A phenylalanine in a loop of the bacterial FAD assembly factor SdhE lay among the binding loops of our starting antibody Fv, with charged side chains nearby. Every structure and outcome here was predicted by a model, and none was measured.

The target sequence: MKINKKQMLRKLFWDRNIDTGYMLSLLEGKPELIPGDKIDLYRRFLNSCDWYTLLNLFSVDILKDEILDEKVISRLFPKELREKYRYAKKILSE

The starting Fv, numbered sequentially along each chain: VH: EVQLVESGPALVKPTQTLTLTCSFSGFSLDTSDVGVSWIRQPPGKALEWLALITYIISKDYITYSSSLKTRLTISKDTSKSQVVLTMTNMDPVDTATYYCARDVLYGYGFRPGLDLWGRGTLVTVSS VL: QPVLTQPPSASGTPGQRVTISCSGSSSDLFDDGVSWYQQVPGTAPKLLIYGDSRRASGVPDRFSGSKSATSASLAISGLQSEDEADYYCAAPDYVEDEPWVFGGGTKLTVL

Predicted starting complex, target first:
């Protein structure tokens, strides 16, 4: 069963009003209106969702090739979280 | 309305342990991407970051200034909307105004950081 | 240890443009953006700029930020007397896992 991405987006951006249609469009490959929006979106998923939830929301290929990219991971805080996701990418690439 | 207020003793003797409380409202520390940092400023001197507590996924993450980490402990009480900092073995050089601040970890591809500060509390360390 | 270096002081007259610099060590301090804080004497710091050039909510557009590889600048155009304050640059330190490194501060005087 797939978790509803729109419902999850509302939880991730609890701190502000966002356009969930825009955020969904970013996940579908549409261009950013503001540079960095996609990286910020991916970091919020990585910072808020456990591994099982990420695997339900995204394909392994998207996780491996887009979300677990060094541009996303290198800006996560703290260092332990960066190390966890670098390891997860390594495992998915095997 | 988002608000943070520091409280604690104005005077501490050398070697004593300082305990400061940050009472906050208008946000929660059981949601991701937000934390509370402590920062101090000796009179007439620069800002110095001390500690951060934040909630990531399902647990708290805590980071301390590397130079002070053996003297610092940070914790939170989510039910009271409070963060507590303790600093052991106080010395006159630790005299400073101590601030707590909301630390926003992610926004627009960057880390916005300390977007709201308390008013600060002056702690004097003197015999 | 990462260091952010600012000039200790700067000055200008009303209406002028003033820049305040912030230079970092070569340890990639600026990779996740530079923030700028204003501190009016006797008050808490206030976030002005984050992510090199993004203004925080309520900050006038006469405040602007820019960055090169290891140097960042805060510019204040149309200088006003209320801009007299201390200004701090800051950056996250992901190498040492310390969330914030602050510059030494610049005291801006409006003549």
């Amino acid at each position: 069963m797939k978790i509803n991405k729109k419902q999850m987006l509302r939880k991730l951006f609890w701190d502000r009003n966002i356009d969930t249609g825009y955020m969904l469009s970013l996940l579908e490959g549409k261009p950013e209106l503001i540079p960095g929006d996609k990286i910020d979106l991916y970091r919020r998923f990585l910072n808020s969702c456990d591994w099982y939830t990420l695997l339900n929301l995204f394909s392994v290929d998207i996780l491996k090739d887009e979300i677990l990219d060094e541009k996303v991971i290198s800006r996560l805080f703290p260092k332990e979280l960066r190390e966890k996701y670098r390891y997860a990418k390594k495992i998915l690439s095997e | 309305e988002v608000q943070l207020v520091e409280s604690g003793p104005a005077l501490v003797k050398p070697t004593q342990t300082l305990t400061l409380t940050c009472s906050f409202s208008g946000f929660s520390l059981d949601t991701s991407d937000v934390g509370v940092s402590w920062i101090r400023q000796p009179p007439g001197k620069a800002l110095e970051w001390l500690a951060l507590i934040t909630y990531i996924i399902s647990k708290d993450y805590i980071t301390y200034s590397s130079s002070l980490k053996t003297r610092l402990t940070i914790s939170k009480d989510t039910s009271k909307s409070q963060v507590v900092l303790t600093m052991t073995n106080m010395d006159p050089v630790d005299t400073a105004t101590y601030y707590c601040a909301r630390d926003v970890l992610y926004g627009y591809g960057f880390r916005p950081g300390l977007d709201l500060w308390g008013r600060g509390t002056l702690v004097t360390v003197s015999s | 240890q990462p260091v952010l270096t600012q000039p200790p002081s700067a000055s200008g007259t009303p209406g002028q443009r003033v820049t305040i610099s912030c230079s970092g060590s070569s340890s990639d301090l600026f990779d996740d953006g530079v923030s700028w804080y204003q501190q009016v004497p006797g008050t808490a710091p206030k976030l002005l700029i984050y992510g090199d050039s993004r203004r925080a909510s309520g900050v006038p557009d006469r405040f602007s930020g820019s960055k090169s590889a290891t140097s960042a600048s805060l510019a204040i155009s149309g200088l006003q007397s209320e801009d007299e304050a201390d200004y701090y640059c800051a950056a996250p330190d992901y190498v040492e896992d310390e969330p914030w490194v602050f510059g030494g501060g610049t005291k801006l005087t409006v003549l």

That phenylalanine was F77. Residues labelled heavy-chain or light-chain belong to the antibody, and their partners belong to the target. Each mutant was made from the baseline, the best design so far.

We began with heavy-chain F27T and light-chain Y94F/P99V. F27 had grazed W14, while Y94 lay against R82 and P99 against F77. Against the target, these changes made for a worse predicted binder. No reliable pose emerged, so the contacts offered no explanation.

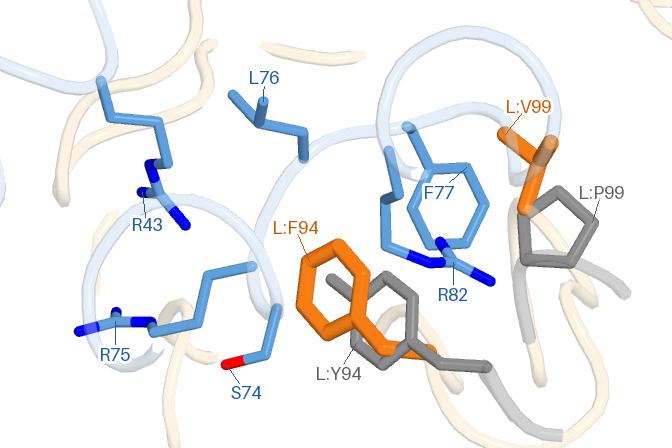
Light-chain Y94F/P99V near target R75, F77 and R82, with old side chains gray, new ones orange and target residues blue. Here and below, any dashes link polar atoms that lie close in one sampled model; the text goes by what most predictions agree on, which may be fewer bonds.

Next came heavy-chain F27L/Y61L/G109R. Besides F27 at W14, this involved Y61, resting on P78 and E80, and G109, whose backbone hydrogen-bonded to R43 and R75. What the mutant did to predicted binding was essentially nothing. R109 formed a salt bridge with D37, but L61 no longer reached E80, so gains and losses may have cancelled.

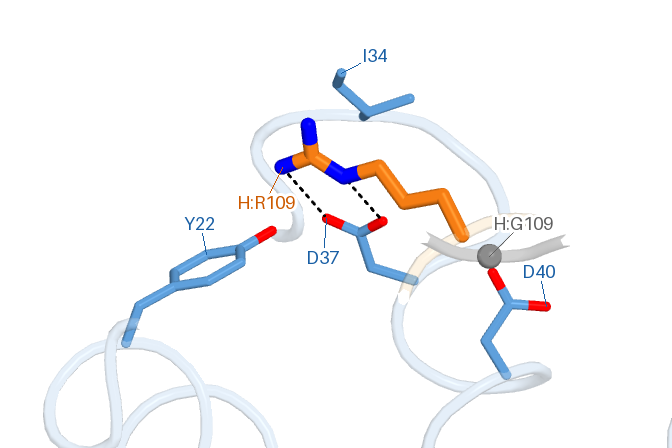
Heavy-chain G109R with target I34, D37 and D40, the old binder laid onto the new pose.

Heavy-chain T54R replaced a CDR-H2 threonine that had no lasting contact. Relative to the baseline, it seemed to leave modelled complex formation unaffected. The arginine hydrogen-bonded to N47 and the F77 backbone, and heavy-chain K59 paired with E80. Such bonds may only have repaid the cost of displacing water.

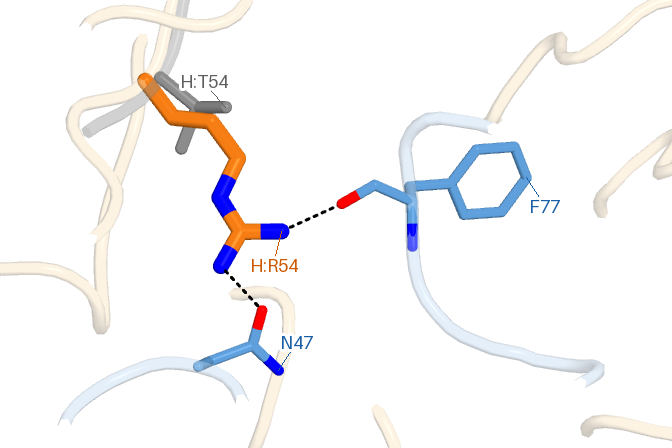
Heavy-chain T54R with target N47 and F77.

Heavy-chain T54R/L105G/Y108F added two CDR-H3 changes, where L105 had brushed F77 and Y108 had hydrogen-bonded to R16. This mutant was predicted to be better able to bind, and became the baseline. R54 bonded to the F77 backbone, F108 settled against G36, and heavy-chain Y106 now packed on F77. Since T54R alone had done little, the CDR-H3 changes probably mattered, perhaps by letting the loop reseat.

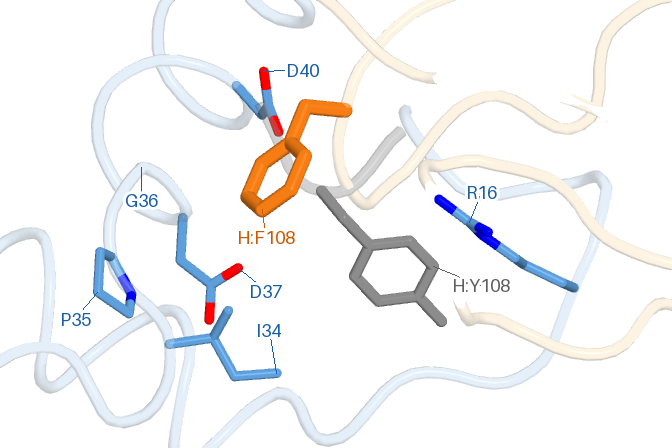
Heavy-chain Y108F with target R16, G36 and D40.

We then had heavy-chain D33Q/I57L with light-chain P99Y. D33 had hydrogen-bonded to N47, I57 had covered N47, C49 and D50, and P99 had met F77. The combination made for a worse binder in the model. The pose shifted, Y99 found no stable partner, and the salt bridge from heavy-chain K59 to E80 disappeared. Tyrosine may have fitted poorly in the proline's place, though no change was isolated.

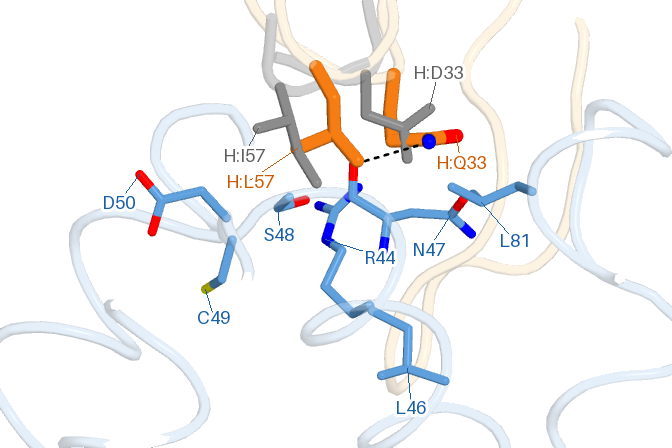
Heavy-chain I57L/D33Q with target N47, S48, C49 and D50.

Heavy-chain D33N/Y106W came with light-chain D97S. D33 had engaged N47, Y106 had leaned on F77, and D97 had lain along F77 to K79, salt-bridging R82. The effect on predicted binding was to reduce it. W106 still met F77, but N33 made only glancing contacts, and S97 kept the K79 backbone bond while losing R82. Removing that charge pair was one plausible cost.

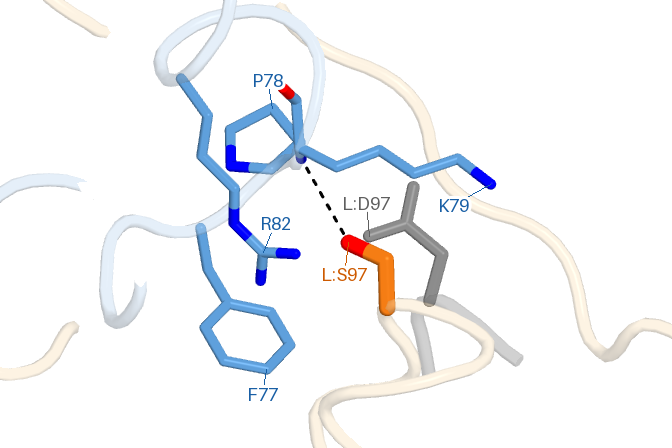
Light-chain D97S with target F77, K79 and R82.

Heavy-chain F110P removed a ring nestled among F13, R16, M23, D37, D40 and L41, at a position whose backbone bonded to R16 and R44. It seemed to leave predicted complex formation about where it was. Yet the proline held no steady contact, and the contacts did not explain why this cost so little.

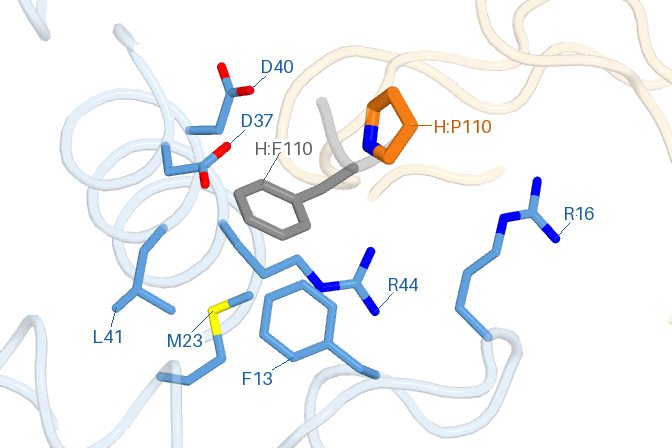
Heavy-chain F110P with target F13, R16, M23 and L41.

Heavy-chain S32K/D33N and light-chain P99Q altered two neighbours that hydrogen-bonded to N47, along with the proline on F77. The mutant was predicted to be far less able to bind. The model could not place it with confidence. A lysine near the target's R44 might have been unwelcome, but that was conjecture.

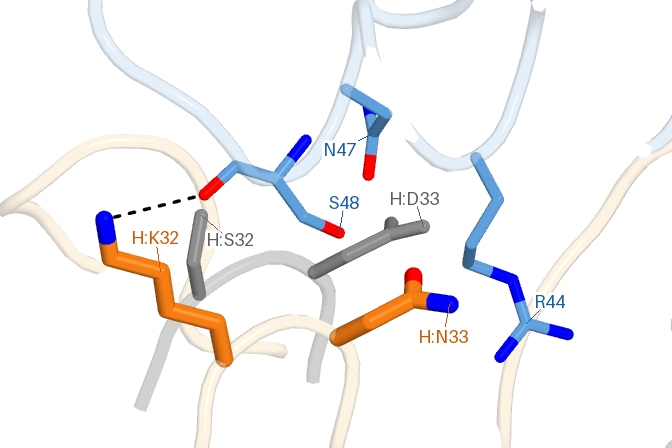
Heavy-chain D33N/S32K with target R44, N47 and S48.

In heavy-chain D103T/V104L, the aspartate had lacked a regular partner and the valine had rested on W14. Against the target, the pair made for a better predicted binder, and was carried forward. T103 still had no partner, and L104 stayed on W14. Leucine may have covered the indole more fully, or losing a negative charge near the target's D15 may have helped.

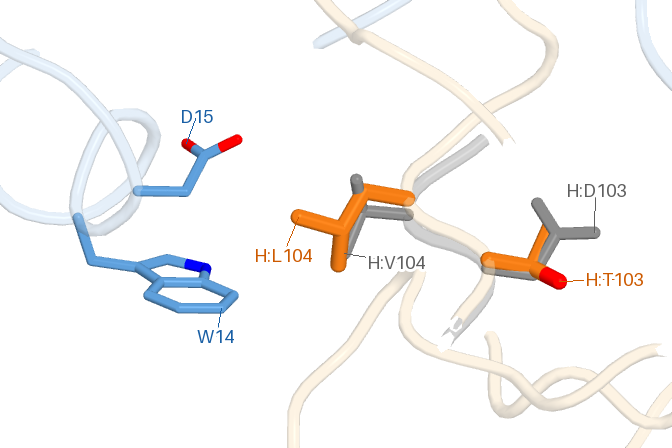
Heavy-chain V104L/D103T with target W14 and D15.

Heavy-chain F110L/R111S was joined by light-chain P92Y. F110 had sat among F13, M23 and L41, R111 had salt-bridged D15 despite lying close to R44, and P92 had touched F77. Computed binding fell sharply. L110 only skimmed the surface, S111 lost contact, and Y92 remained on F77. Because F110P had been tolerated, suspicion fell more on the lost salt bridge or the bulk at light-chain 92.

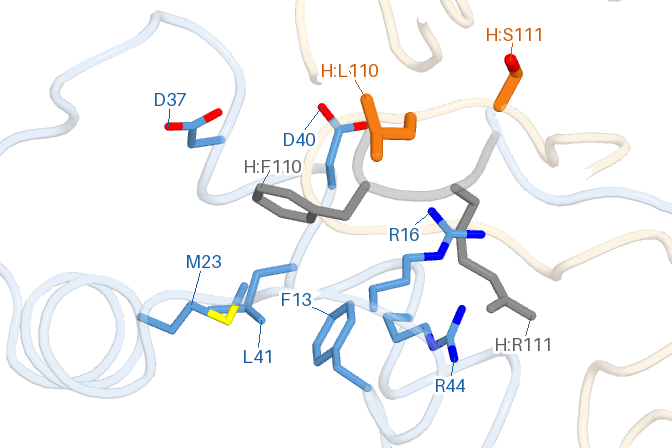
Heavy-chain F110L/R111S with target F13, R16, M23 and R44.

Heavy-chain R54I/P112V exchanged the arginine bonded to N47 and the F77 backbone, plus a proline with no persistent contact. Relative to the baseline, it seemed to disfavor the modelled complex. I54 made neither bond, and V112 just reached R16. As arginine at 54 had been neutral by itself, it may have mattered only in the altered loop's company, or the proline may have been shaping CDR-H3.

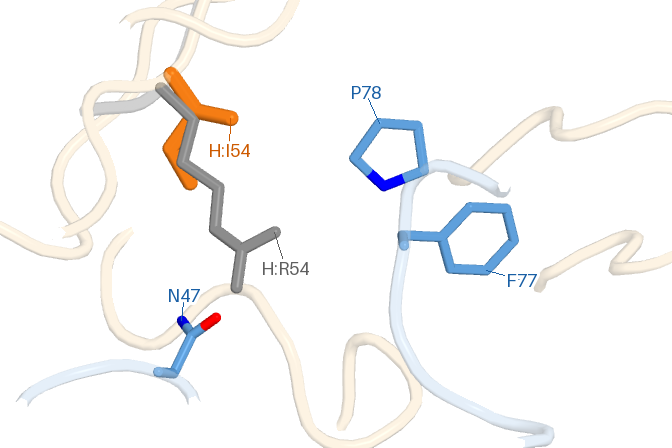
Heavy-chain R54I with target N47, F77 and P78.

Heavy-chain D33N returned with light-chain Y50Q. D33 had by now been simply packing on N47, and Y50 had grazed R16. The mutant was predicted to be about as able to bind as the baseline. N33 lightly touched N47 and S48, and Q50 lost contact. The charge at 33 thus looked dispensable, suggesting that D33N's earlier companions had been the costly changes.

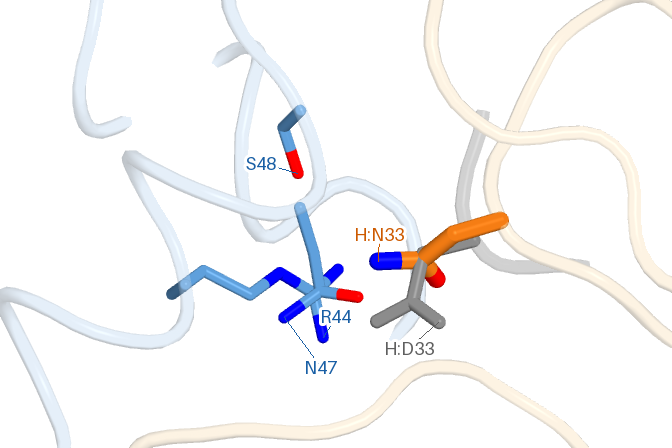
Heavy-chain D33N with target R44, N47 and S48.

Light-chain E98D/P99L changed two CDR-L3 residues that only brushed F77 in this baseline. It made for a much worse predicted binder. D98 still brushed the ring and L99 packed against it, but light-chain D97 lost its packing on K79 and heavy-chain L104 left W14. The proline's value may have lain in holding the loop's shape.

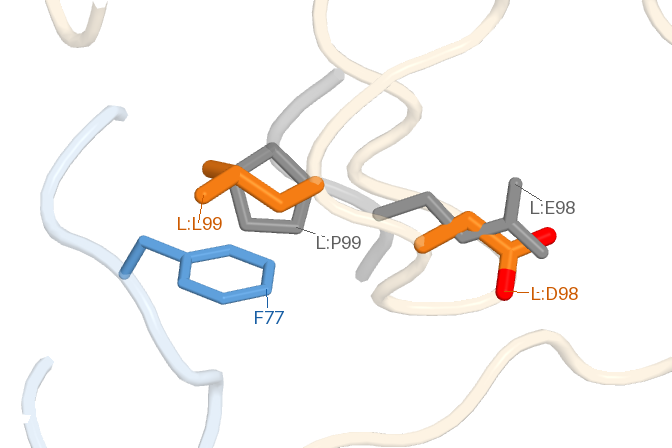
Light-chain P99L/E98D with target F77.

Heavy-chain S32E/D33G replaced the serine bonded to the N47 backbone and the aspartate lying against N47. Its effect on predicted binding was a large reduction. E32 rested on S48, G33 had no stable contact, and heavy-chain R54 released the F77 backbone. A longer side chain beside a flexible glycine probably unsettled the fit around N47.

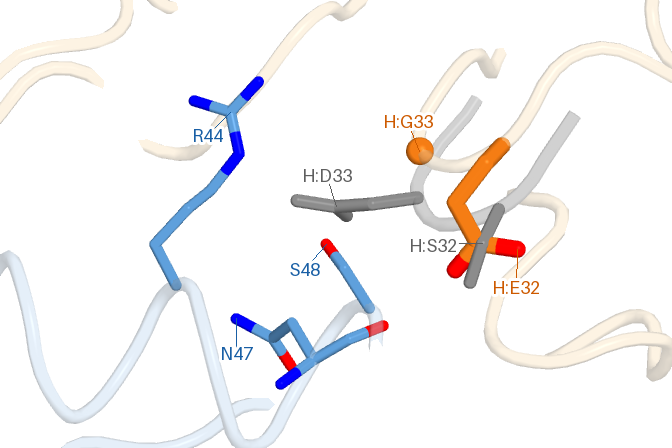
Heavy-chain S32E/D33G with target R44, N47 and S48.

Light-chain Y94M replaced a ring lying against R75 and F77. It seemed to favor complex formation in the model, and became the baseline. M94 kept both partners and added a backbone hydrogen bond to R82, although light-chain D32 lost its salt bridge with R43. Flexible methionine perhaps let the loop settle closer than an aromatic ring allowed.

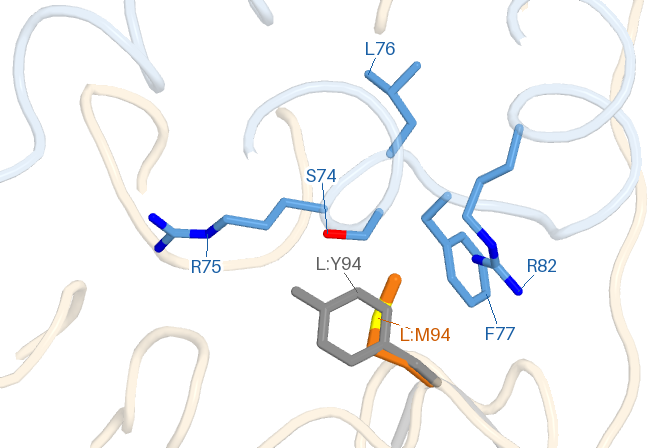
Light-chain Y94M with target R75, F77 and R82.

Heavy-chain P112F put a ring where the proline had made no sustained contact. The mutant was predicted to be less able to bind. F112 reached F77, but the pose moved, heavy-chain Y106 came off F77, and heavy-chain F110 lost F13 and its bond to R16. The new contact apparently came at the expense of the loop's fit.

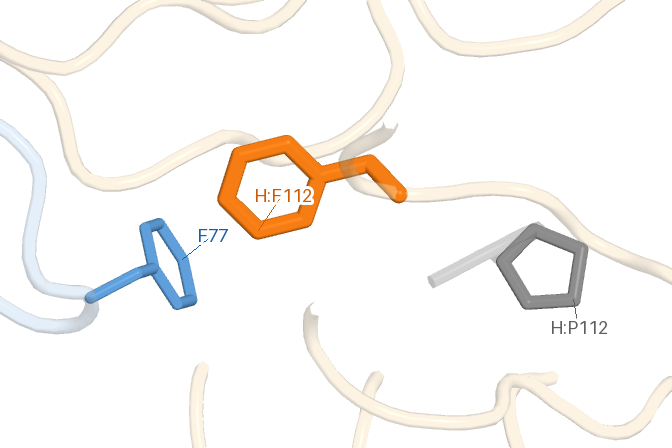
Heavy-chain P112F with target F77, the old binder laid onto the new pose.

The best design therefore carried heavy-chain T54R/D103T/V104L/L105G/Y108F and light-chain Y94M. It was predicted to bind far better than the start, with moderate confidence in its interface.

Its sequence: VH: EVQLVESGPALVKPTQTLTLTCSFSGFSLDTSDVGVSWIRQPPGKALEWLALIRYIISKDYITYSSSLKTRLTISKDTSKSQVVLTMTNMDPVDTATYYCARTLGYGFGFRPGLDLWGRGTLVTVSS VL: QPVLTQPPSASGTPGQRVTISCSGSSSDLFDDGVSWYQQVPGTAPKLLIYGDSRRASGVPDRFSGSKSATSASLAISGLQSEDEADYYCAAPDMVEDEPWVFGGGTKLTVL

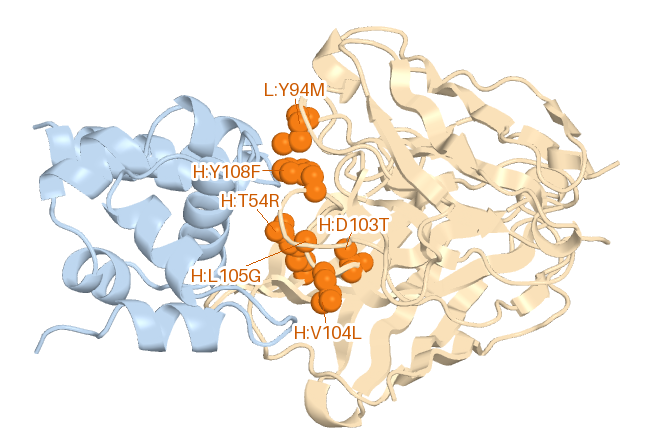
The final complex, target pale blue and binder pale orange, with side chains that differ from the start as orange spheres.

So what did this target want? The predictions favored a snug enclosure of F77 by heavy-chain Y106 and light-chain M94 and P99, with heavy-chain R54 bonding to its backbone. They favored aliphatic cover for W14 from heavy-chain V34 and L104, and, around N47, a small polar residue at heavy-chain 32, aspartate or asparagine at 33, and isoleucines at 56 and 57. Complementary charges ringed the site: heavy-chain K59 with E80, heavy-chain R111 with D15, and light-chain D97 with R82. Within CDR-H3, the preferred design had glycine at 105 and phenylalanine at 108, whereas the well-packed F110 proved replaceable by proline.

The predictions argued against long charged residues at heavy-chain 32 and against replacing light-chain P99 or heavy-chain P112, although only P112 was tested alone. Above all, they did not reward extra contact with F77 when it disturbed the surrounding loops.